The target is the transcriptional regulator TtgR from Alcanivorax.

Target sequence: MVRRTKSEAMETRTQILDAAERVFQRDGVLSASLNDIATQAGVTRGAIYWHFKNKHDLFMAMVERGRLLFDILSEKAEDPEEPDPLGRLAEFMTFLLQQVVNDPGQRRIFEIIFHKCEFSGDNLCLLGMQREKCRESSRRLGQVLSNAISREQLPADLDVSRAVVWLHSQLTGMIMYWLLDNECVDLAEEADGFVETCLFSLAHSPSLRQRPRSA

Starting binder sequence: MRRRRDKSTEEDKEEKEELFEQLIKIFKAMYRAFKRGDKEKLKVLFNEADEVLEKFRAIDVEEFDPEDDFLQDLYEQLIRFARILEDKLQ

Predicted structure:
């Protein structure tokens, strides 16, 4: 109730999140238990329940914490007043790829999401939650592409919905593949070239344009 | 009583929102300082983030507020980011 107690609770919550990342990475989300997380954090199971309703609530809090800096950076590109939305998108994509390589914590979160989270059994509720986050990200990216069209940085007839799916797939594919075999490429060094290729495709690929209604 | 508590809670929420905005500005400044290779600015920004957290911890609220967790998470991510940037500039 006093400031010292609140500060201790906040530090404990951070310790629990950090422990959850390590346990989820080690055991996978389905197999992980709150007891193992409590042991890893050096806290009681009761301390976990004070902060989180269950393992899936804890998983989602971990994901949300990991997204904070990306969400902040992407906000500039989404701003309809931004004069260079495509430039802001390029910065975001480069930052994302750089963080996967350079930040072990971010790398761990992506590994858990892509490789250690089974959408089966008790984890089925996570599928709906992750689908909703994906849809939110897609809407935001669609806004960025629409802003770029308005600034004449992308073709007026770009099929925004298809382009969003395509770009998400490119980012996801690069990250998932690099996490599987991180010696295949120096991703930090190659990030700018990958981003340039993506932006070139958005601007020039006929397959990303609106299709004629019928032939 | 409800009005009194609502007013105090509203003032705390406004102060927390200001602290959140300060953390966002610090993050953007850290990113710019890193691109310039400005190690001294990064140290200053790290200290500023610590000061924001101290102000945040001083706000006395009786009930759990999800914004408390969000601000703590943002602070922790900024500090980790700053340390990674410092290591890369060495």
């Amino acid at each position: 109730m006093v400031r010292r107690t609140k500060s201790e609770a906040m530090e404990t919550r951070t310790q629990i999140l950090d422990a959850a990342e390590r346990v989820f990475q080690r055991d996978g989300v389905l197999s992980a238990s709150l007891n193992d997380i409590a042991t890893q954090a050096g806290v009681t199971r009761g301390a976990i329940y004070w902060h989180f309703k269950n393992k899936h609530d804890l998983f989602m809090a971990m994901v949300e914490r990991g997204r904070l800096l990306f969400d902040i950076l992407s906000e500039k590109a989404e701003d309809p007043e931004e004069p260079d939305p495509l430039g802001r998108l390029a910065e975001f994509m480069t930052f994302l790829l750089q963080q996967v390589v350079n930040d072990p914590g971010q790398r761990r979160i992506f590994e858990i999401i892509f490789h250690k989270c089974e959408f089966s059994g008790d984890n089925l509720c996570l599928l709906g939650m992750q689908r909703e986050k994906c849809r939110e990200s897609s809407r935001r990216l669609g806004q960025v592409l629409s802003n770029a069209i308005s600034r004449e940085q992308l073709p007026a007839d770009l099929d925004v919905s298809r382009a969003v799916v395509w770009l998400h797939s490119q980012l996801t594919g690069m990250i998932m593949y690099w996490l599987l075999d991180n010696e295949c490429v120096d991703l930090a060094e190659e990030a700018d070239g990958f981003v340039e290729t993506c932006l070139f495709s958005l601007a020039h690929s006929p397959s990303l344009r609106q299709r004629p209604r019928s032939a | 009583m409800r009005r009194r508590r609502d007013k105090s809670t509203e003032e705390d929420k406004e102060e927390k929102e200001e602290l959140f905005e300060q953390l966002i500005k610090i993050f953007k400044a850290m990113y710019r300082a890193f691109k310039r290779g400005d190690k001294e600015k990064l140290k200053v920004l790290f200290n500023e983030a610590d000061e924001v957290l101290e102000k945040f911890r001083a706000i006395d609220v009786e009930e759990f507020d999800p914004e408390d967790d969000f601000l703590q998470d943002l602070y922790e991510q900024l500090i980790r980011f700053a340390r990674i940037l410092e290591d890369k500039l060495q």

All structures and binding changes described here come from a computer model's assessment of predicted interfaces, and none has been measured.

## Step 1: F27->Q + V61->P

The starting binder is the first reference. Its F27, in helix 1, rests against the target's L69, I72 and F95, while its loop residue V61 only grazes the target's K6.

The pair is predicted to impair binding severely, and no reliable complex emerges. Glutamine puts a polar amide into a hydrophobic patch, and proline restricts the loop backbone, so either could be responsible.

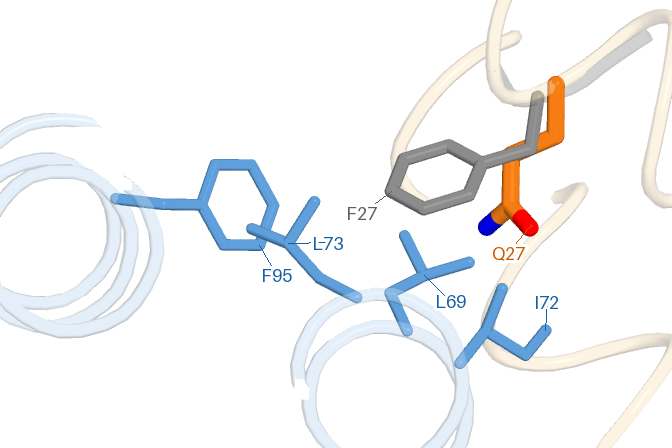
F27->Q overlaid on the reference pose, with the old side chain in gray, the new one in orange and target residues L69, I72, L73 and F95 in blue. These views use one predicted model apiece and draw its polar contacts as dashes; the discussion ignores those that don't recur across predictions.

## Step 2: V61->P + D73->N

The same loop substitution is joined by one in helix 3, where the binder's D73 forms a salt bridge with the target's R13 and lies against its R65.

Computed binding drops sharply, leaving the binder's placement uncertain. Asparagine has aspartate's shape without its charge, which should suit two arginines less well, but the proline remains an equally possible cause.

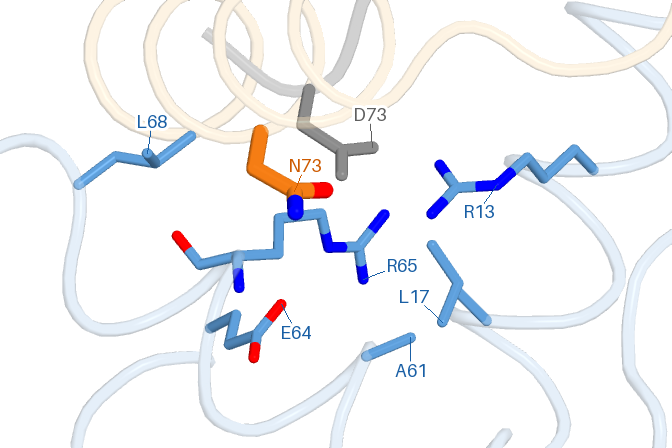
D73->N overlaid on the reference pose, near target residues R13, R65 and L68.

## Step 3: R57->N

In helix 2, the binder's R57 makes a salt bridge with the target's E11.

Predicted affinity is essentially unchanged, and the reference stays. N57 merely brushes the target's S7 and M10, while the binder's K35 finds a salt bridge with the target's E91. The original bridge may be worth little, or the new one may offset its loss.

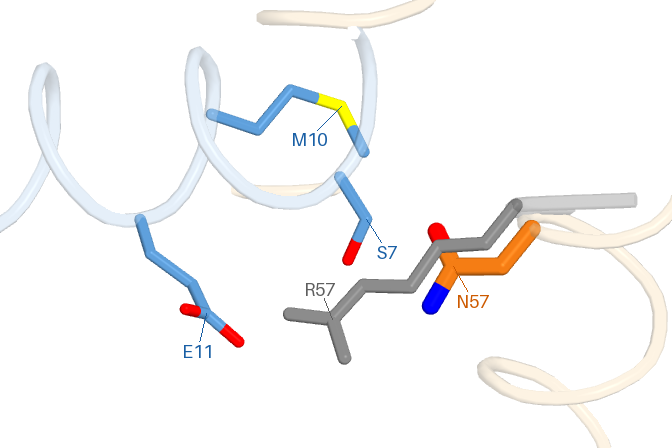
R57->N beside target residues S7, M10 and E11.

## Step 4: K28->F + E62->D + D69->T

The binder's K28, in helix 1, lies against the target's K76, and its loop residue E62 has no lasting contact. Its D69, in helix 3, packs against the target's R13 and forms a salt bridge with it.

This variant is a better predicted binder and becomes the reference. F28 reaches the target's I72 and L73 as well as K76. T69 still touches R13, without the bridge, and D62 stays out of contact. The binder's F64 also settles against the target's M10. Replacing a lysine that faces another lysine with a ring that covers hydrophobic surface plausibly helps, although the three substitutions share the credit.

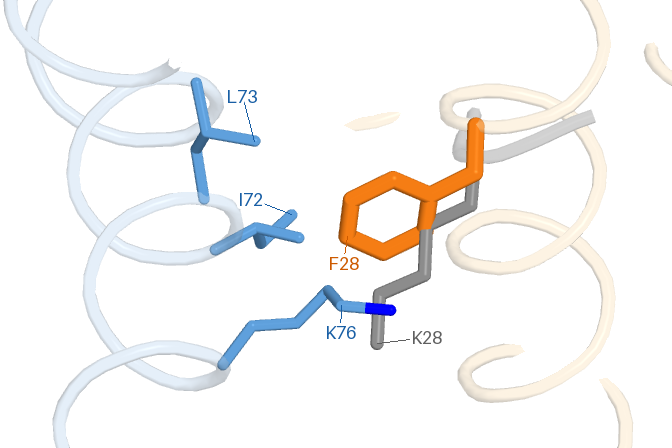
K28->F beside target residues I72, L73 and K76.

## Step 5: E17->R

This substitution reverses the charge of the binder's E17, a helix 1 residue with no persistent target contact.

The design ranks far worse. R17 makes no lasting contact either, yet the interface shifts. The binder's L74 gains the target's L68, but binder residues I59, E76 and R80 lose, respectively, a backbone hydrogen bond to K6, packing against T14 and a salt bridge with E21. The contacts do not explain how position 17 causes this.

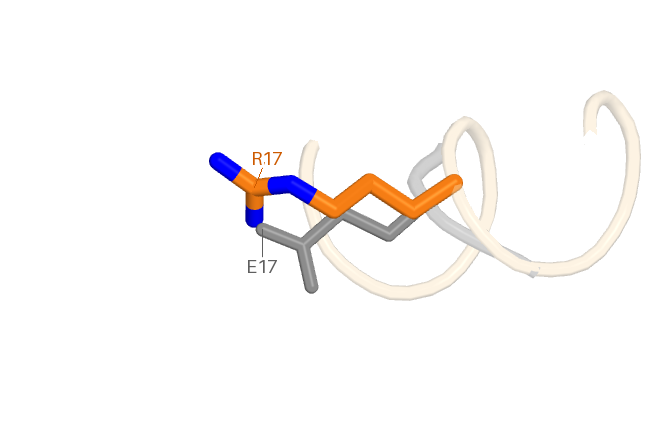
E17->R with the old binder overlaid on the new pose and no target residue near enough to draw.

## Step 6: F27->Q + D73->N + K88->L

In the current reference, the binder's F27 touches the target's L69, I72, L73 and F95. Its D73 pairs with the target's R13, and its K88, late in helix 3, lies against the target's N102.

Predicted affinity is much lower, with no dependable binding mode. Removing an aromatic ring and two charges together leaves their individual costs unknown.

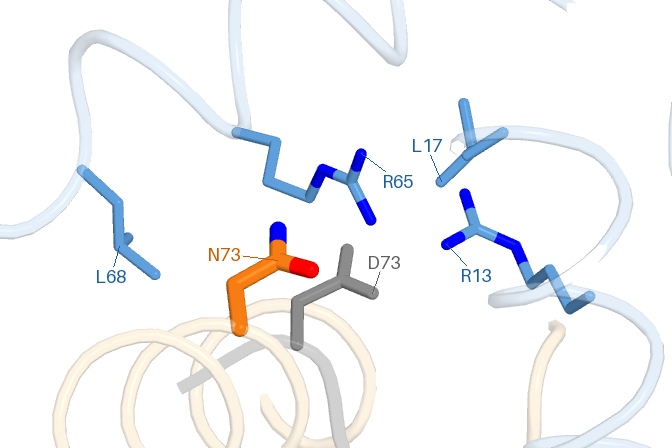
D73->N near target residues R13, L17, R65 and L68.

## Step 7: R57->N + E76->G

The binder's R57 now touches the target's S7 as well as bridging to E11. Its E76, in helix 3, packs against the target's T14.

Computed binding goes up, and both substitutions enter the reference. N57 keeps the S7 contact, while G76 has no steady partner. Salt bridges from the binder's D68 and R80 to the target's K6 and E21 also disappear, so the contacts offer no clear explanation. The neutral result for R57->N alone points toward the glycine, but that comparison used an earlier reference.

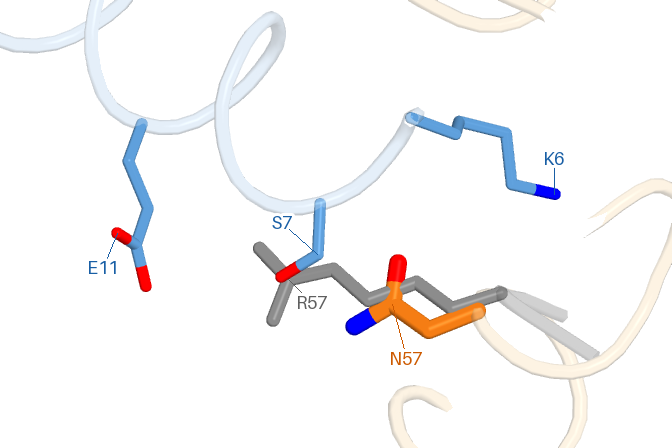
R57->N beside target residues K6, S7 and E11.

## Step 8: D60->W + K88->N

The binder's loop residue D60 only skims the target's K6, and its K88 rests against the target's N102.

The result is a much poorer predicted binder. W60 makes only glancing contact with the target's T5 and K6, and N88 hardly reaches N102. Elsewhere, the binder's Y31 gains packing and a hydrogen bond to the backbone of the target's E91, and its F70 meets the target's L68. These gains evidently do not compensate, perhaps because a large ring is left mostly exposed and a negative charge near K6 is gone.

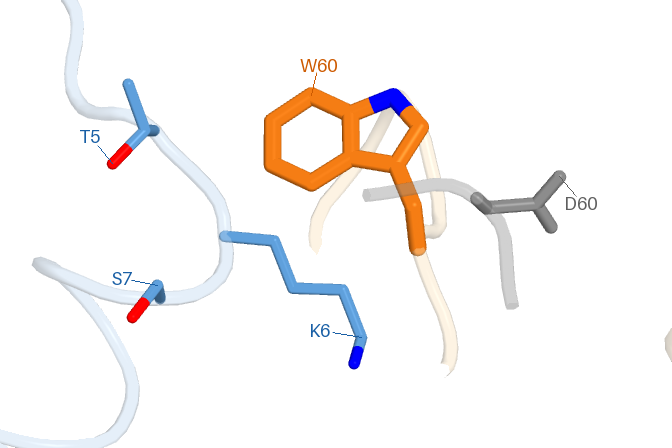
D60->W near target residues T5, K6 and S7, with the old binder overlaid on the new pose.

## Step 9: T69->Y + K88->Y

Both positions lie in the binder's helix 3, with T69 against the target's M10 and R13, and K88 against its N102.

Two tyrosines here are predicted to impair binding greatly, and the complex cannot be modelled with confidence. A ring may crowd the space that threonine occupies, though position 88 could also be at fault.

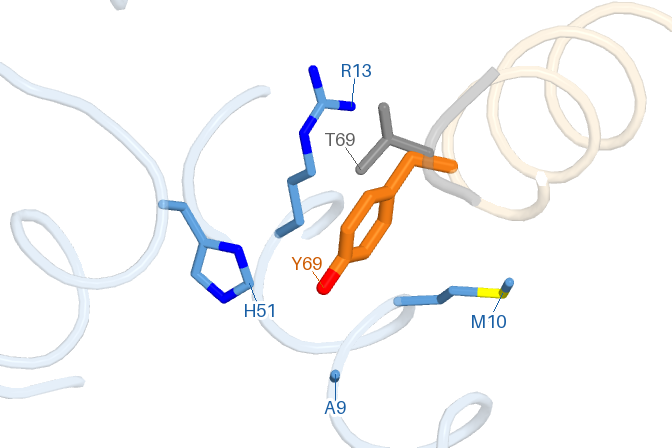
T69->Y near target residues A9, M10, R13 and H51.

## Step 10: F27->Y + N57->V

The binder's F27 sits among the target's L69, I72 and F95, and its N57 touches the target's S7.

The variant ranks far below the reference and has no reliable placement. Tyrosine keeps the ring but adds a hydroxyl that may lack a partner in this hydrophobic patch. Valine, which is less suited to helix ends and to polar neighbors, may contribute too.

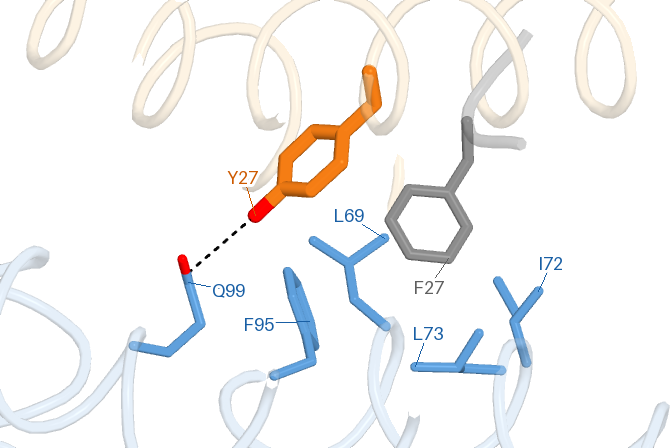
F27->Y among target residues L69, I72, L73, F95 and Q99.

## Step 11: F64->L

From the loop before helix 3, the binder's F64 contacts the target's A9, M10, W50 and H51.

Computed binding goes down. L64 keeps A9 and M10 and picks up K6, but no longer reaches W50 or H51. The binder's V61 and D68 also gain contacts with the target's K6, without making up the difference. Phenylalanine's reach to the target's aromatic residues probably matters, beyond simple hydrophobicity.

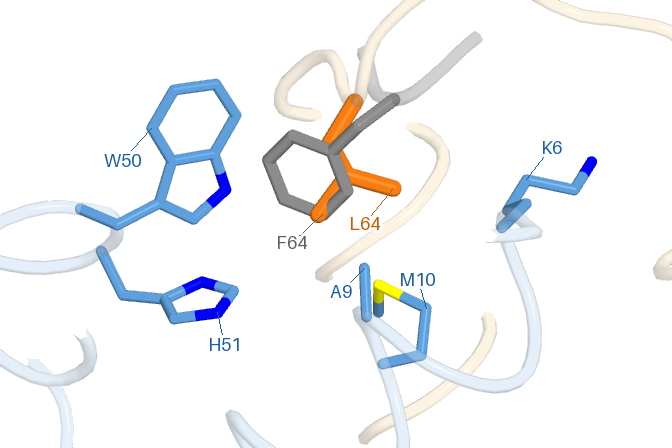
F64->L near target residues K6, A9, M10, W50 and H51.

## Step 12: F27->W + F28->E + D73->E

The binder's F27 and F28 together cover the target's L69, I72, L73, K76 and F95, while its D73 meets the target's R13 and R65.

Predicted affinity falls steeply, and no trustworthy complex is found. Tryptophan may be too bulky, E28 brings charge to a largely hydrophobic surface, and the longer E73 may misalign the salt bridge. This step cannot separate those effects.

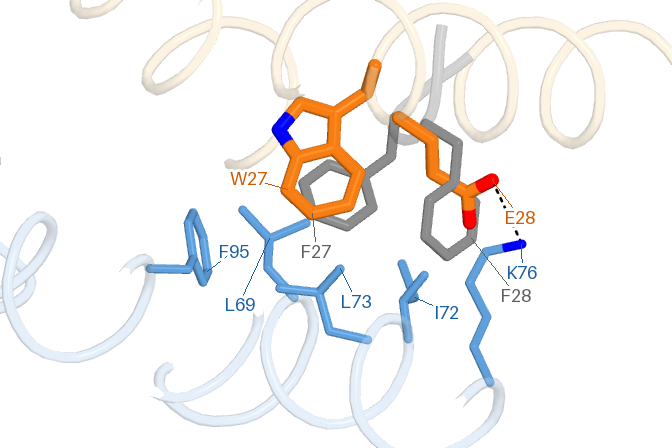
F27->W + F28->E near target residues L69, I72, L73, K76 and F95.

## Step 13: D68->W

At the start of helix 3, the binder's D68 lies against the target's M10.

This single substitution yields a far poorer predicted binder with no settled position on the target. Although methionine often packs well with aromatic rings, there may be too little room for tryptophan here. Losing a negative charge near the target's K6 could also count.

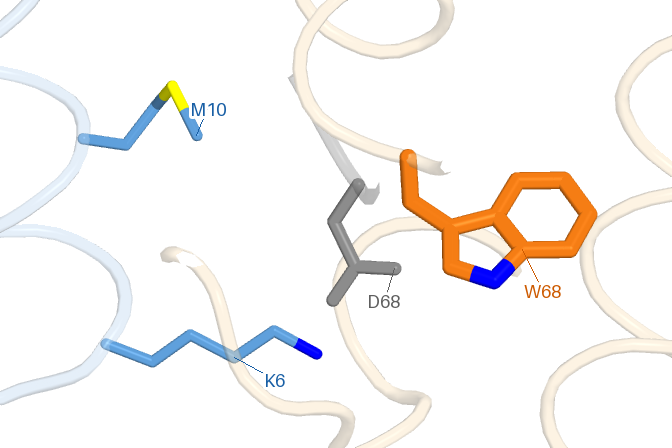
D68->W beside target residues K6 and M10.

## Step 14: Y31->M

The binder's Y31, one helical turn beyond F27 and F28, packs against the target's F95.

Methionine is predicted to improve binding, and this design becomes the reference. M31 contacts the target's L73 instead of F95. A flexible, nonpolar side chain probably fits this edge of the hydrophobic patch more easily than a rigid ring.

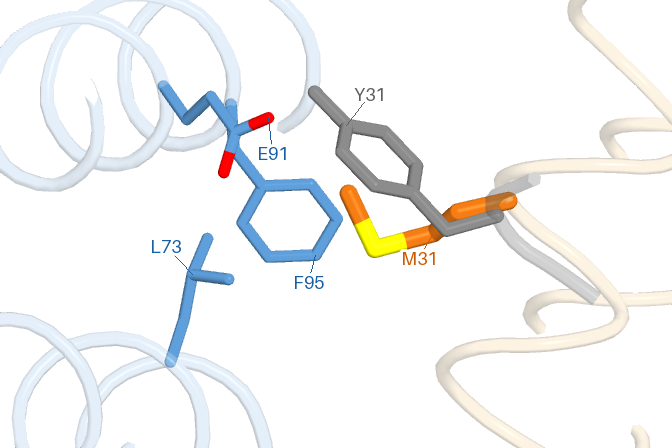
Y31->M near target residues L73, E91 and F95.

## Step 15: F34->V + D73->N

The binder's F34, in helix 1, has no stable contact with the target. Its D73 still bridges to the target's R13 and touches R65.

Computed binding is much weaker, and the docking becomes uncertain. With F34 outside the interface, suspicion falls on the lost charge at position 73, although shrinking F34 could disturb the binder's own fold.

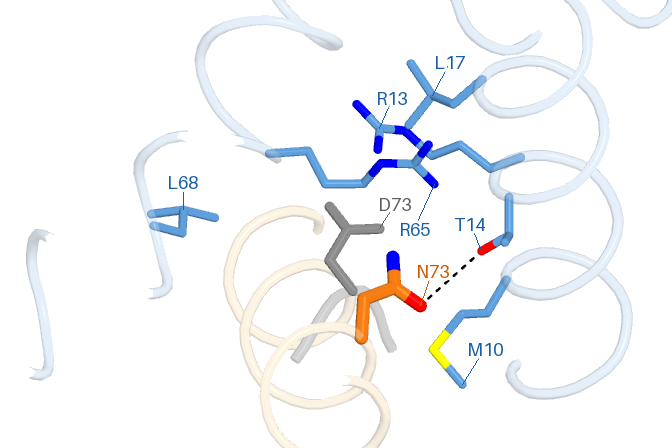
D73->N near target residues M10, R13, L17 and R65.

## Step 16: F27->Q

Here glutamine is the only change, replacing the binder ring that contacts the target's L69, I72 and F95.

The design ranks far worse and yields no credible complex. This substitution alone is therefore enough for a large predicted loss, most likely because a polar amide cannot replace phenylalanine's hydrophobic packing. It could also account for steps 1 and 6.

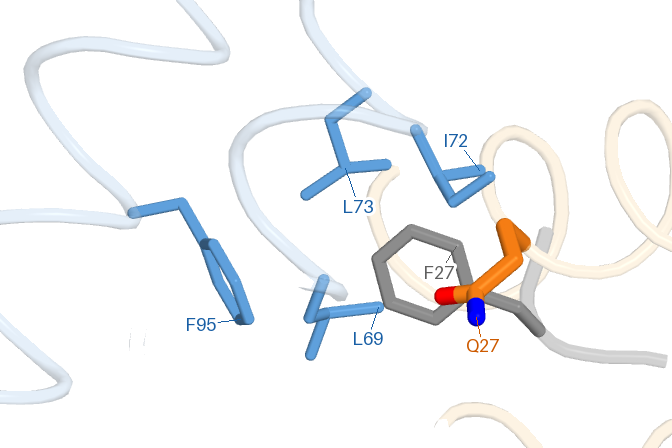
F27->Q among target residues L69, I72, L73 and F95.

## Step 17: M31->F + D73->N

The binder's M31 rests on the target's L73, and its D73 lies between the target's R13 and R65.

Predicted affinity is far lower, with the binding mode unresolved. Every variant carrying D73->N has fared similarly, whatever accompanied it, so this result says little about phenylalanine at position 31.

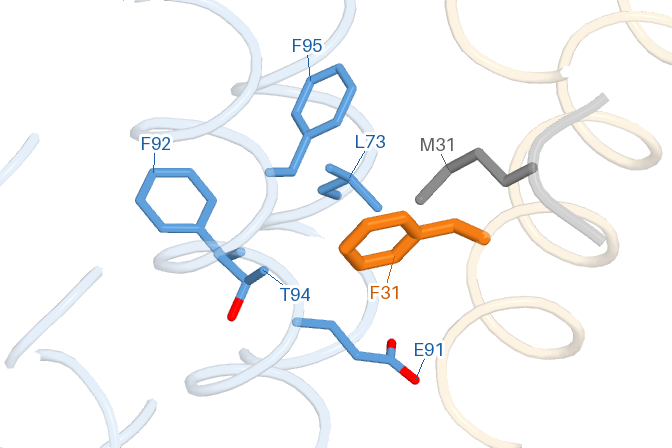
M31->F near target residues L73, E91, F92 and F95.

## Step 18: F27->Q + M31->F

Both substitutions are in the binder's helix 1, where F27 contacts the target's L69, I72 and F95, and M31 its L73.

Computed binding again plunges, with no convincing placement. F27->Q does this on its own, and a ring one turn away evidently cannot stand in for the missing one.

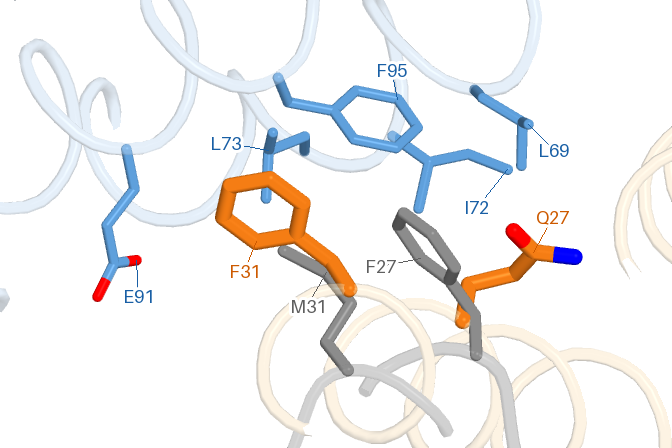
F27->Q + M31->F near target residues L69, I72, L73, E91 and F95.

## The best design and what the predictions favor

The best design is the reference from step 14, carrying K28->F + Y31->M + R57->N + E62->D + D69->T + E76->G. It ranks far better than the starting binder, and its interface is predicted with confidence.

Final binder sequence: MRRRRDKSTEEDKEEKEELFEQLIKIFFAMMRAFKRGDKEKLKVLFNEADEVLEKFNAIDVDEFDPEDTFLQDLYGQLIRFARILEDKLQ

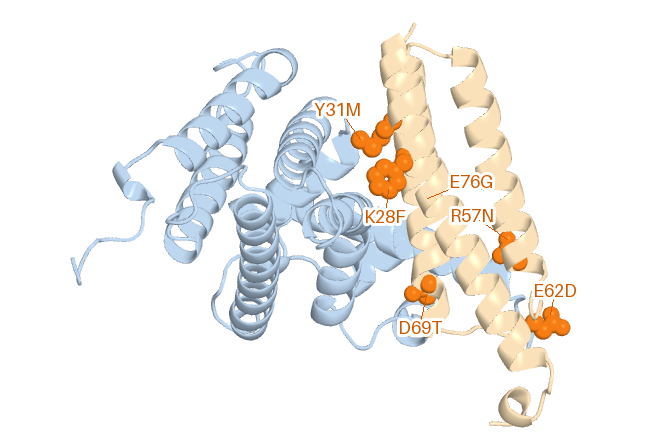
The final complex, with the target in pale blue, the binder in pale orange and side chains that differ from the start as orange spheres.

The predictions favor nonpolar coverage of the target's L69, I72, L73 and F95. On the binder, this means phenylalanine at 27, supported by F28, a flexible methionine at 31, and the unvaried I24, L74 and F81. At a second patch, formed by the target's A9, M10, W50 and H51, phenylalanine at binder position 64 is preferred to leucine.

Among polar contacts, the predictions favor keeping the binder's D73 beside the target's R13 and R65, although it was never changed alone. The binder's R80 retains a salt bridge with the target's D103, and its backbone at 56, 59 and 61 forms hydrogen bonds with the target's K6. The original salt bridges from binder positions 57 and 69 appear dispensable.

The clearest substitutions to avoid in the binder are glutamine at 27, tryptophan at 68 and arginine at 17, the last despite its lack of direct contact. Bulky rings at 60, 69 and 88, and tyrosine or tryptophan at 27, also warrant caution, though their poor predictions come only from combinations.